# Designing a minibinder against flagellar FliJ

A tyrosine stands out on the helical surface of the flagellar protein FliJ, its ring flanked by arginines, a histidine and an isoleucine. This patch and the neighboring helices formed the site for a 63-residue minibinder.

Target sequence: MTMSQLQQTMATLRMSLAELQNKEQQLDALISQFRTQLQRLPRQVIYGRTPLEVSLSSMGEIEERLADTEATRRRLLAIKKTAMEELAALESVKQVDEARRSLSSLKRQARVEDESEETQSEIRRLESFIAEHSKLAEQVITARYQERHGG

Starting binder: MRFFFLQILLAAARAFADEDDPEDRELVRELERDLEEVDEDDEDEKEEIAFTYASKFFARANS

This is the structural model for those sequences.
């Protein structure tokens, strides 16, 4: 996978996360709407505006739609969590790749020119950065692998 | 929604390999050979192979 392909994959995940966030907001609005309707229907019977039989039928329908909407929201949140984890893993991979490219360039320069303490200090900094971000990527990737291939 | 876990594993394995380390370059070649031997449609086996090599690179990056 090239760096261009990695960035394109990250852009796709960000777009998908934005779409999931928009859908989540739509589901939240529907849930709020259904809950408000369920609060109002008994009052409409009590004040004589709606026959009891019609109100009970309407409440049953709304309760069913509310339950379905809540289930959809839970599934959407699981998908969103996975997309966020994959994006975080890709961000760590991108950071390590960029640091390794800088490190490789500095090491080649150091072999051609006399070694300076500033160059050696930057090499050590980049090596520590790579180790740290490799640990972060390892944690996310291992957790995802176990979820996909473990029980 | 489409997920990209195999692509992430492959990107991790290649990015975490040190280009200046001959052992890491050999490990990348081994990864590529092992992936070529697997059925193109067997994503689970490809993910297992890619994870095995990424795990090796994670360990090497911490040493």
């Amino acid at each position: 996978m090239t760096m261009s392909q990695l960035q394109q994959t990250m852009a796709t995940l960000r777009m998908s996360l934005a779409e999931l966030q928009n859908k989540e907001q739509q589901l939240d609005a529907l849930i709020s709407q259904f809950r408000t309707q369920l609060q109002r229907l008994p009052r409409q019977v009590i004040y004589g505006r709606t026959p009891l039989e019609v109100s009970l039928s309407s409440m049953g329908e709304i309760e069913e739609r509310l339950a379905d909407t809540e289930a959809t929201r839970r599934r959407l949140l699981a998908i969103k969590k996975t997309a966020m984890e994959e994006l975080a893993a890709l961000e760590s991979v991108k950071q390590v790749d960029e640091a390794r490219r800088s490190l490789s360039s500095l090491k080649r320069q150091a072999r051609v020119e006399d070694e300076s303490e500033e160059t050696q200090s930057e090499i050590r900094r980049l090596e520590s950065f790579i180790a740290e971000h490799s640990k972060l990527a390892e944690q996310v990737i291992t957790a995802r692998y176990q979820e996909r291939h473990g029980g | 929604m489409r997920f990209f876990f195999l692509q992430i594993l492959l990107a991790a394995a290649r990015a975490f390999a040190d280009e200046d380390d001959p052992e890491d370059r050999e490990l990348v070649r081994e990864l590529e050979r092992d992936l070529e031997e697997v059925d193109e449609d067997d994503e689970d086996e490809k993910e297992e192979i890619a994870f095995t090599y990424a795990s090796k690179f994670f360990a090497r990056a911490n040493s």

All structures and outcomes here were computed, and none was checked by experiment.

The binder began with its first and third helices against FliJ. Each variant was made from, and compared with, the best design so far, called the baseline. Mutations are always in the binder.

## Phe16 to Gln and Asp18 to Glu

Changing Phe16 to Gln and Asp18 to Glu gave a far poorer predicted binder, with no reliable pose. Phe16, in the first helix, had rested on target Val96 and Ala137, while Asp18, in the following loop, only grazed target Arg100. A polar amide may suit that nonpolar patch badly, although the mutations were not tested separately.

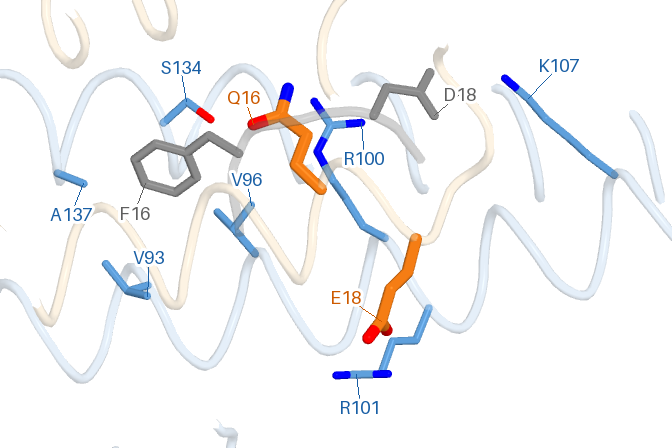
Phe16 to Gln and Asp18 to Glu, laid onto the earlier pose near target Val96, Arg100 and Ala137, with old side chains gray, new ones orange and target residues blue. Only one of the repeated predictions is pictured each time, with dashes for its possible hydrogen bonds; the discussion ignores those that don't recur across predictions.

## Gln7 to Ser and Phe16 to Leu

With Gln7 to Ser and Phe16 to Leu, the variant scored above the baseline and replaced it. Gln7 had leaned on target Met1, whereas serine just brushed target Thr9. Leu16 kept the backbone hydrogen bond to target Arg100 but packed on target Val93. Binder Ala11 gained contact with target Leu6 and Thr9, and binder Phe3 left target Thr82 and Glu86. The first helix apparently resettled, through either mutation or both.

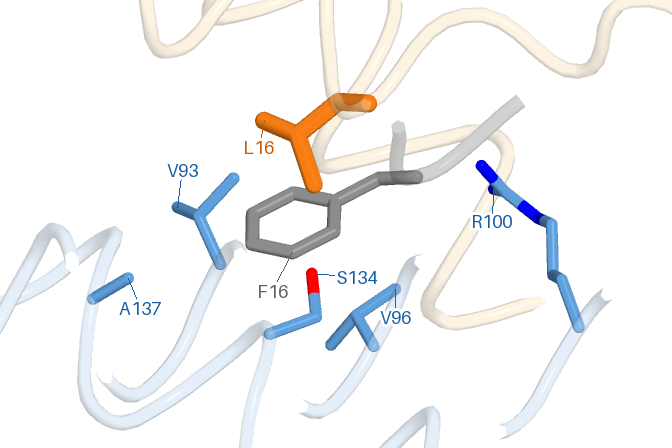
Phe16 to Leu, with target Val93, Val96, Arg100 and Ala137.

## Glu47 to Phe

Glu47 to Phe came out far behind in the prediction. This third-helix glutamate had formed a salt bridge with target Arg148 and a hydrogen bond with target His149. A phenyl ring can make neither, which probably explains why no dependable pose emerged.

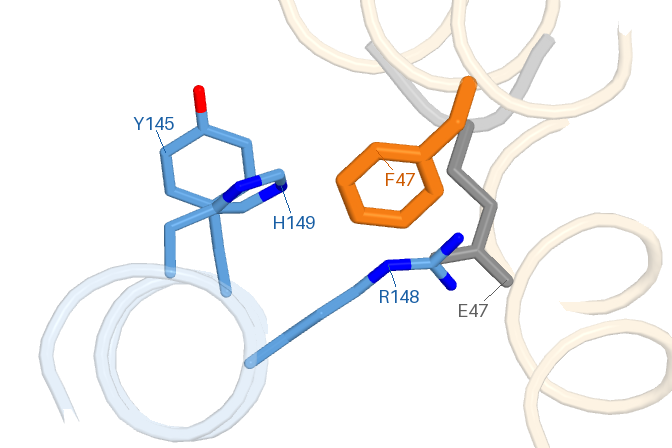
Glu47 to Phe, with target Tyr145, Arg148 and His149.

## Met1 to Tyr, Ala15 to Asn and Ala17 to Ser

The combination of Met1 to Tyr, Ala15 to Asn and Ala17 to Ser scored far below the baseline and could not be placed confidently. Met1 had touched target Leu20 and Ile79, Ala15 lay against target Leu6, and Ala17 skimmed target Arg100. Each replacement added bulk and a polar group, so no single cause could be assigned.

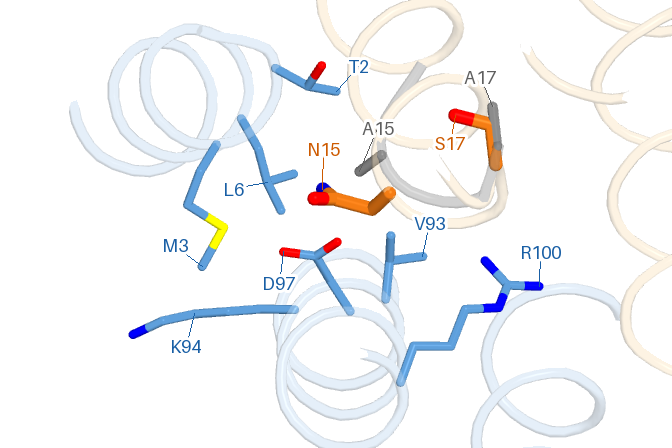
Ala15 to Asn and Ala17 to Ser, laid onto the earlier pose near target Leu6, Asp97 and Arg100.

## Phe51 to Tyr

Phe51 to Tyr scored level with the baseline and was not kept. The third-helix ring still lay on target Ile141, Thr142 and Tyr145, and its new hydroxyl hydrogen-bonded to that threonine. Binder Asn62 lost its packing on target Lys135. An added hydrogen bond may gain little when it merely replaces one to water.

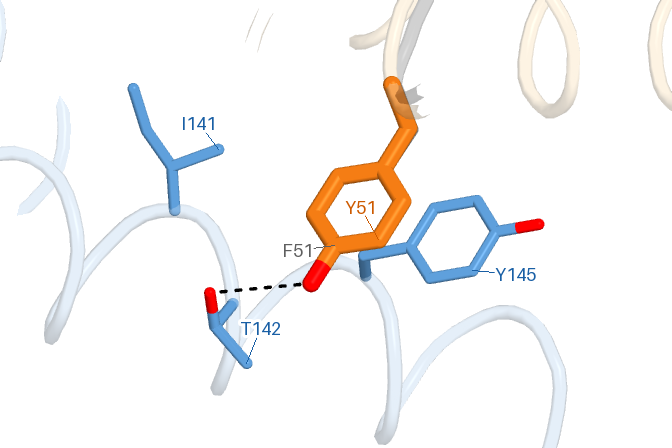
Phe51 to Tyr, with target Ile141, Thr142 and Tyr145.

## Ile8 to Val

Ile8 to Val produced a better predicted binder, which became the baseline. Valine packed on target Glu86 and Leu90, as isoleucine had, and binder Phe5 now reached target Glu86 too. Removing one carbon may have let the first helix sit more snugly while staying nonpolar.

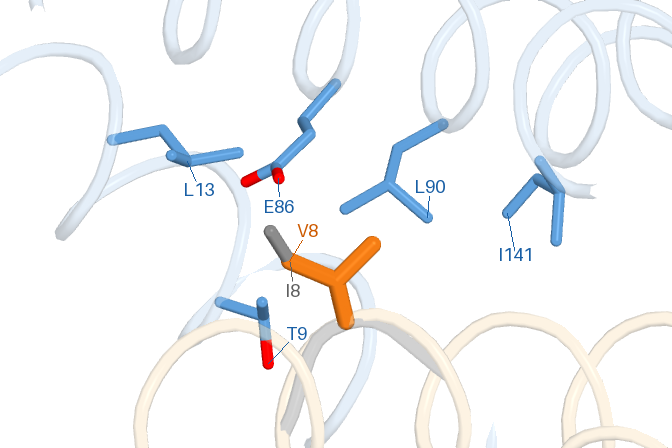
Ile8 to Val, with target Glu86, Leu90 and Ile141.

## Ser7 to Gln, Ala61 to Leu and Asn62 to Ser

Together, Ser7 to Gln, Ala61 to Leu and Asn62 to Ser left the prediction about unchanged, and the baseline stood. Positions 7 and 61 made only glancing contacts before and after. Ser62, at the end of the third helix, kept a hydrogen bond to target Ser134 but gave up target Lys135 and Glu138. Among other shifts, binder Glu19 gained a salt bridge with target Arg101, and binder Asp20 lost its hydrogen bond to target Ser104. Gains and losses may have cancelled.

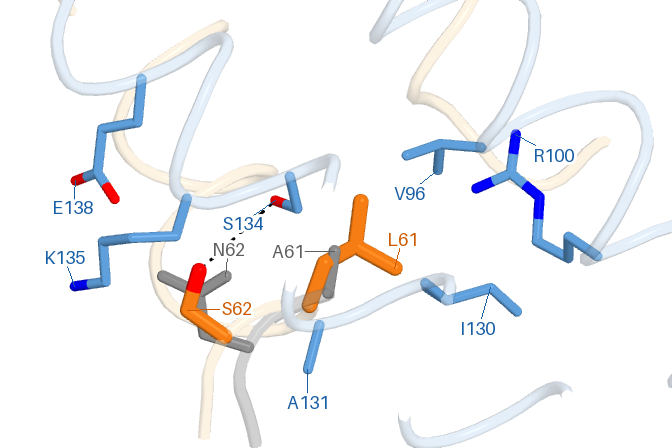
Asn62 to Ser and Ala61 to Leu, with target Arg100, Ser134, Lys135 and Glu138.

## Phe51 to Tyr on the Val8 baseline

Phe51 to Tyr again came out even and was set aside. The ring kept its packing and added the same hydrogen bond to target Thr142, suggesting that either aromatic residue served here.

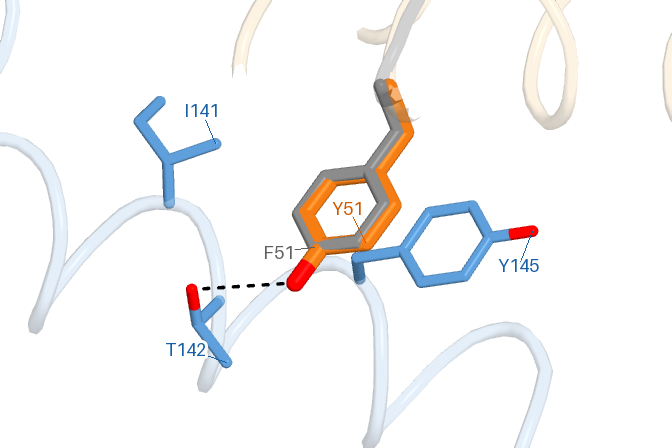
Phe51 to Tyr, with target Ile141, Thr142 and Tyr145.

## Arg2 to Met

After Arg2 to Met, the design scored far below the baseline and lacked a credible pose. Arg2, just before the first helix, had packed on target Arg148 and hydrogen-bonded to it through the backbone. Methionine has the same backbone and removes a pairing of like charges, so the contacts did not explain the result.

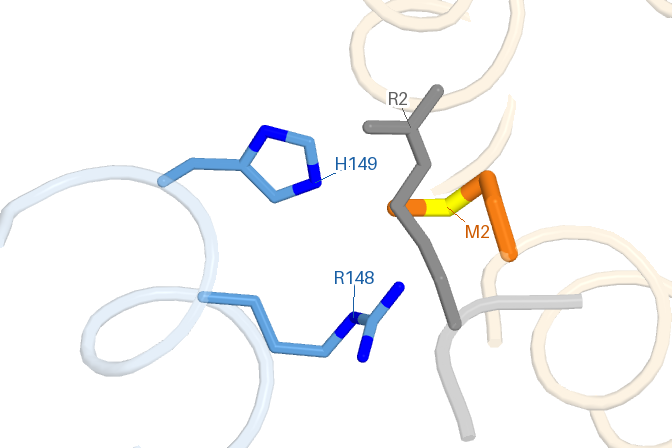
Arg2 to Met, laid onto the earlier pose beside target Arg148 and His149.

## Phe58 to Leu and Asn62 to Ser

Phe58 to Leu with Asn62 to Ser was neither ahead nor behind in the prediction, and was not adopted. Leu58 kept target Ala137 and Glu138 and traded target Ile141 for Ser134. Ser62 touched target Lys135 but lost the asparagine's hydrogen bonds. This end of the third helix seemed to tolerate smaller side chains.

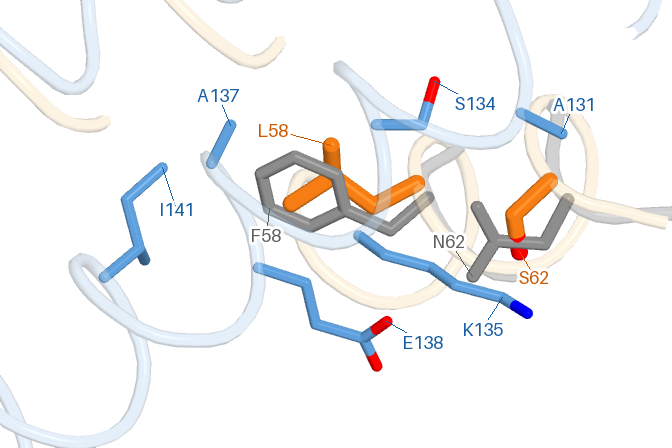
Phe58 to Leu and Asn62 to Ser, with target Ser134, Lys135, Ala137, Glu138 and Ile141.

## Arg2 to Gln, Phe4 to Ile and Phe58 to Arg

A variant carrying Arg2 to Gln, Phe4 to Ile and Phe58 to Arg was a much poorer predicted binder, with an uncertain pose. Phe4 had covered target Thr12 and Leu13, and Phe58 had covered target Ala137, Glu138 and Ile141. A charge on that largely nonpolar surface could be costly, but replacing Arg2 had already proved damaging alone.

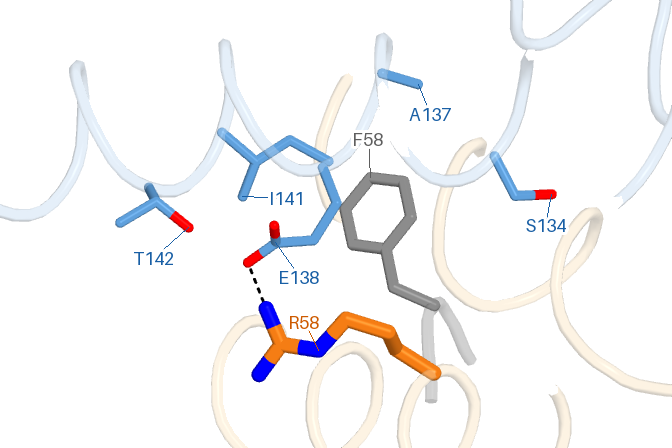
Phe58 to Arg, with target Ala137, Glu138 and Ile141.

## Ala11 to Leu, Phe51 to Ile and Asn62 to Ser

Ala11 to Leu, Phe51 to Ile and Asn62 to Ser together fell far behind in the prediction, yielding no trustworthy pose. Ser62 had appeared in neutral variants, which pointed toward the other mutations. Leucine may have crowded target Leu6 and Thr9, where Ala11 fitted, or isoleucine may have covered target Ile141 and Tyr145 less well than a ring.

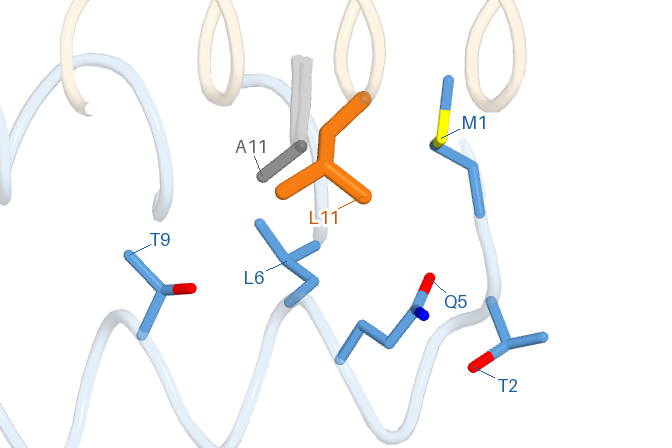
Ala11 to Leu, with target Gln5, Leu6 and Thr9.

## Ala15 to Gln

Ala15 to Gln scored far below the baseline, and the model found no firm placement. The alanine made only faint contacts, but these included target Leu6, Val93, Asp97 and Arg100. So enclosed a position probably lacked room for an amide, consistent with the earlier Asn15 variant.

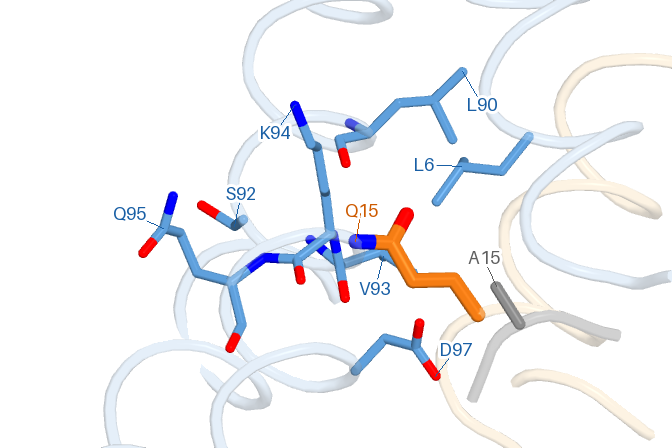
Ala15 to Gln, laid onto the earlier pose among target Leu6, Val93 and Asp97.

## Asp20 to Ser

Asp20 to Ser made a far poorer predicted binder with no convincing pose. This loop aspartate had hydrogen-bonded to target Ser104, but an earlier variant lost that bond without penalty. Its charge, near target Arg108, or its influence on loop shape may have mattered more.

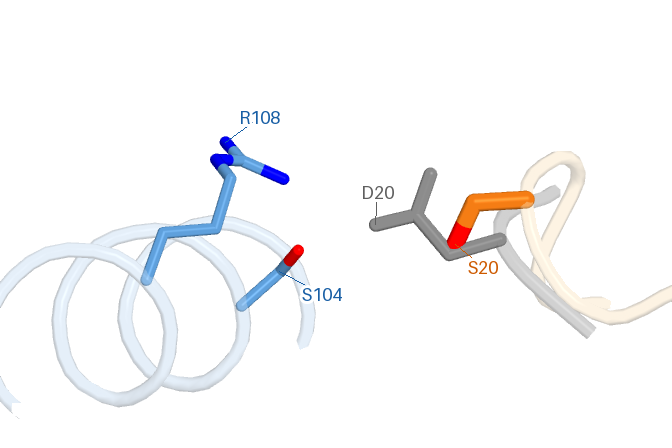
Asp20 to Ser, laid onto the earlier pose beside target Ser104 and Arg108.

## Phe4 to Leu

With Phe4 to Leu, the design roughly matched the baseline, which was retained. Leucine packed on target Thr12 and Leu13 just as the ring had, implying that nonpolar bulk was enough at this end of the first helix.

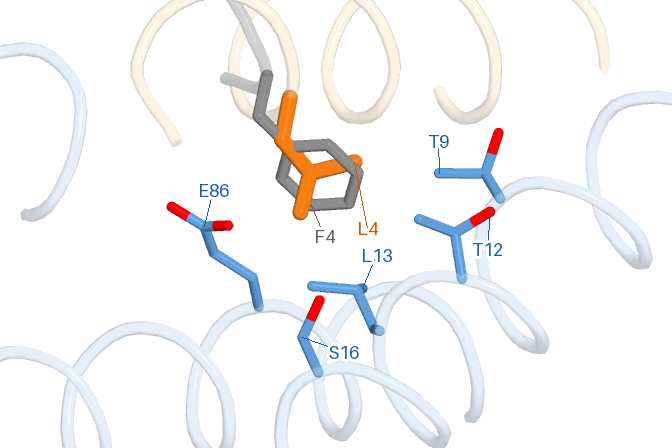
Phe4 to Leu, with target Thr9, Thr12 and Leu13.

## Phe5 to Gln and Ala11 to Met

Pairing Phe5 to Gln with Ala11 to Met put the variant far behind in the prediction, without a reliable pose. Phe5 had nestled among target Glu86, Arg144, Tyr145 and Arg148, where a ring can lie along arginine side chains. Losing that ring or crowding position 11 could each have been responsible.

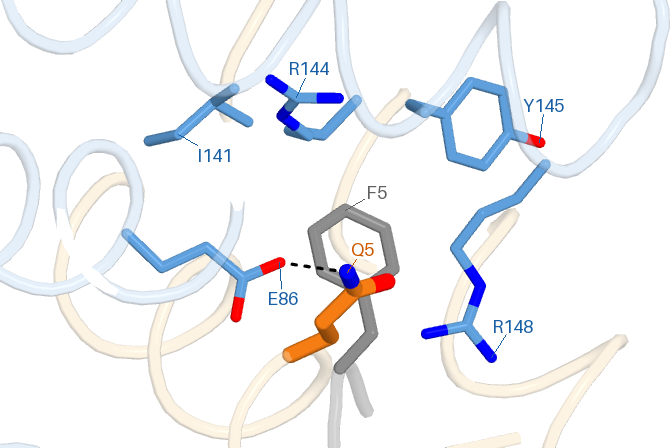
Phe5 to Gln, with target Glu86, Arg144, Tyr145 and Arg148.

## Leu9 to Ala, Glu47 to Asp and Glu48 to Trp

Leu9 to Ala, Glu47 to Asp and Glu48 to Trp jointly scored far below the baseline. Yet Asp47 preserved the bonds to target Arg148 and His149, and Trp48 packed on target Tyr145, which the glutamate had only grazed. Ala9 lost a slight contact with target Ile141, and binder Asp18 and Asp20 let go of target Arg100 and Ser104. Leu9 may have supported the binder's own fold, but the contacts left the size of the drop unexplained.

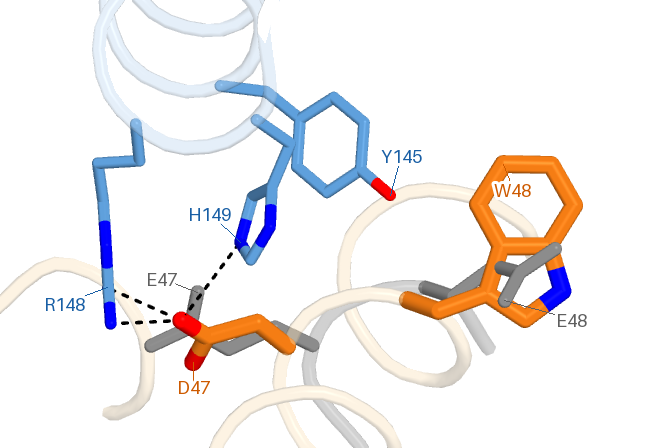
Glu47 to Asp and Glu48 to Trp, with target Tyr145, Arg148 and His149.

## Met1 to Ser, Phe51 to Tyr and Asn62 to Glu

Met1 to Ser, Phe51 to Tyr and Asn62 to Glu came out ahead in the prediction and were carried forward. Ser1 hydrogen-bonded to target Arg148, which methionine had only skimmed, and Tyr51 again bonded to target Thr142. Glu62 kept the bond to target Ser134 and added one to the backbone of target Lys135, though it now faced the like charge of target Glu138. Since Tyr51 alone had been neutral, the chain ends were the likelier source of the gain.

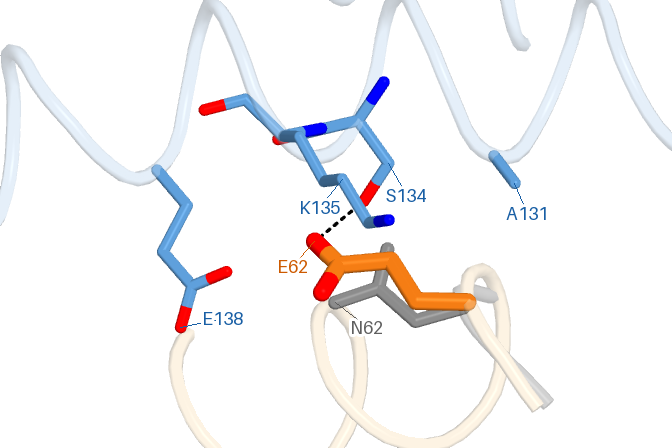
Asn62 to Glu, with target Ser134, Lys135 and Glu138.

## The resulting design

That variant was the best overall, with a confidently modelled interface, and it scored far above the starting binder. It carried Ser1, Ser7, Val8, Leu16, Tyr51 and Glu62.

Final binder: SRFFFLSVLLAAARALADEDDPEDRELVRELERDLEEVDEDDEDEKEEIAYTYASKFFARAES

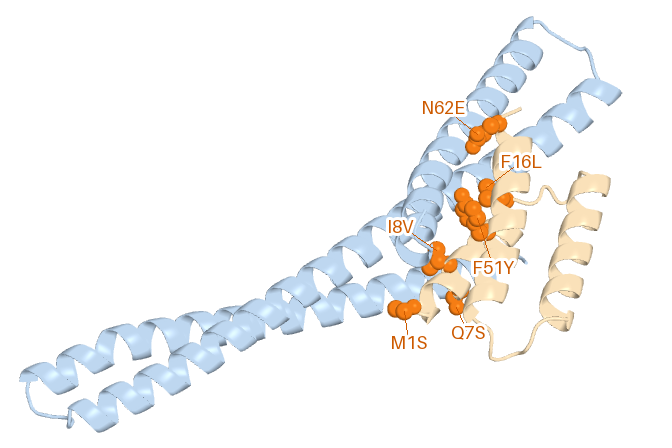
The final complex, with the target pale blue, the binder pale orange and side chains that differ from the start as orange spheres.

## What FliJ wants from a binder

Around target Tyr145, the predictions favored aromatic rings at binder positions 5 and 51, an acid at 47 facing target Arg148 and His149, and arginine at 2. Along the first helix they favored phenylalanine or leucine at 4, valine at 8 against target Leu90, alanine at 11 and 15, and leucine at 16 against target Val93. Aspartate was preferred at 20, and phenylalanine or leucine served at 58. Hydrogen-bonding side chains at 1 and 62 accompanied a better prediction, though neither was tested alone.

The clearest mutations to avoid were Arg2 to Met, Ala15 to Gln, Asp20 to Ser and Glu47 to Phe. On the weaker evidence of combined mutations, the predictions also disfavored bulk at position 11 and polar or charged side chains at 5, 16 and 58.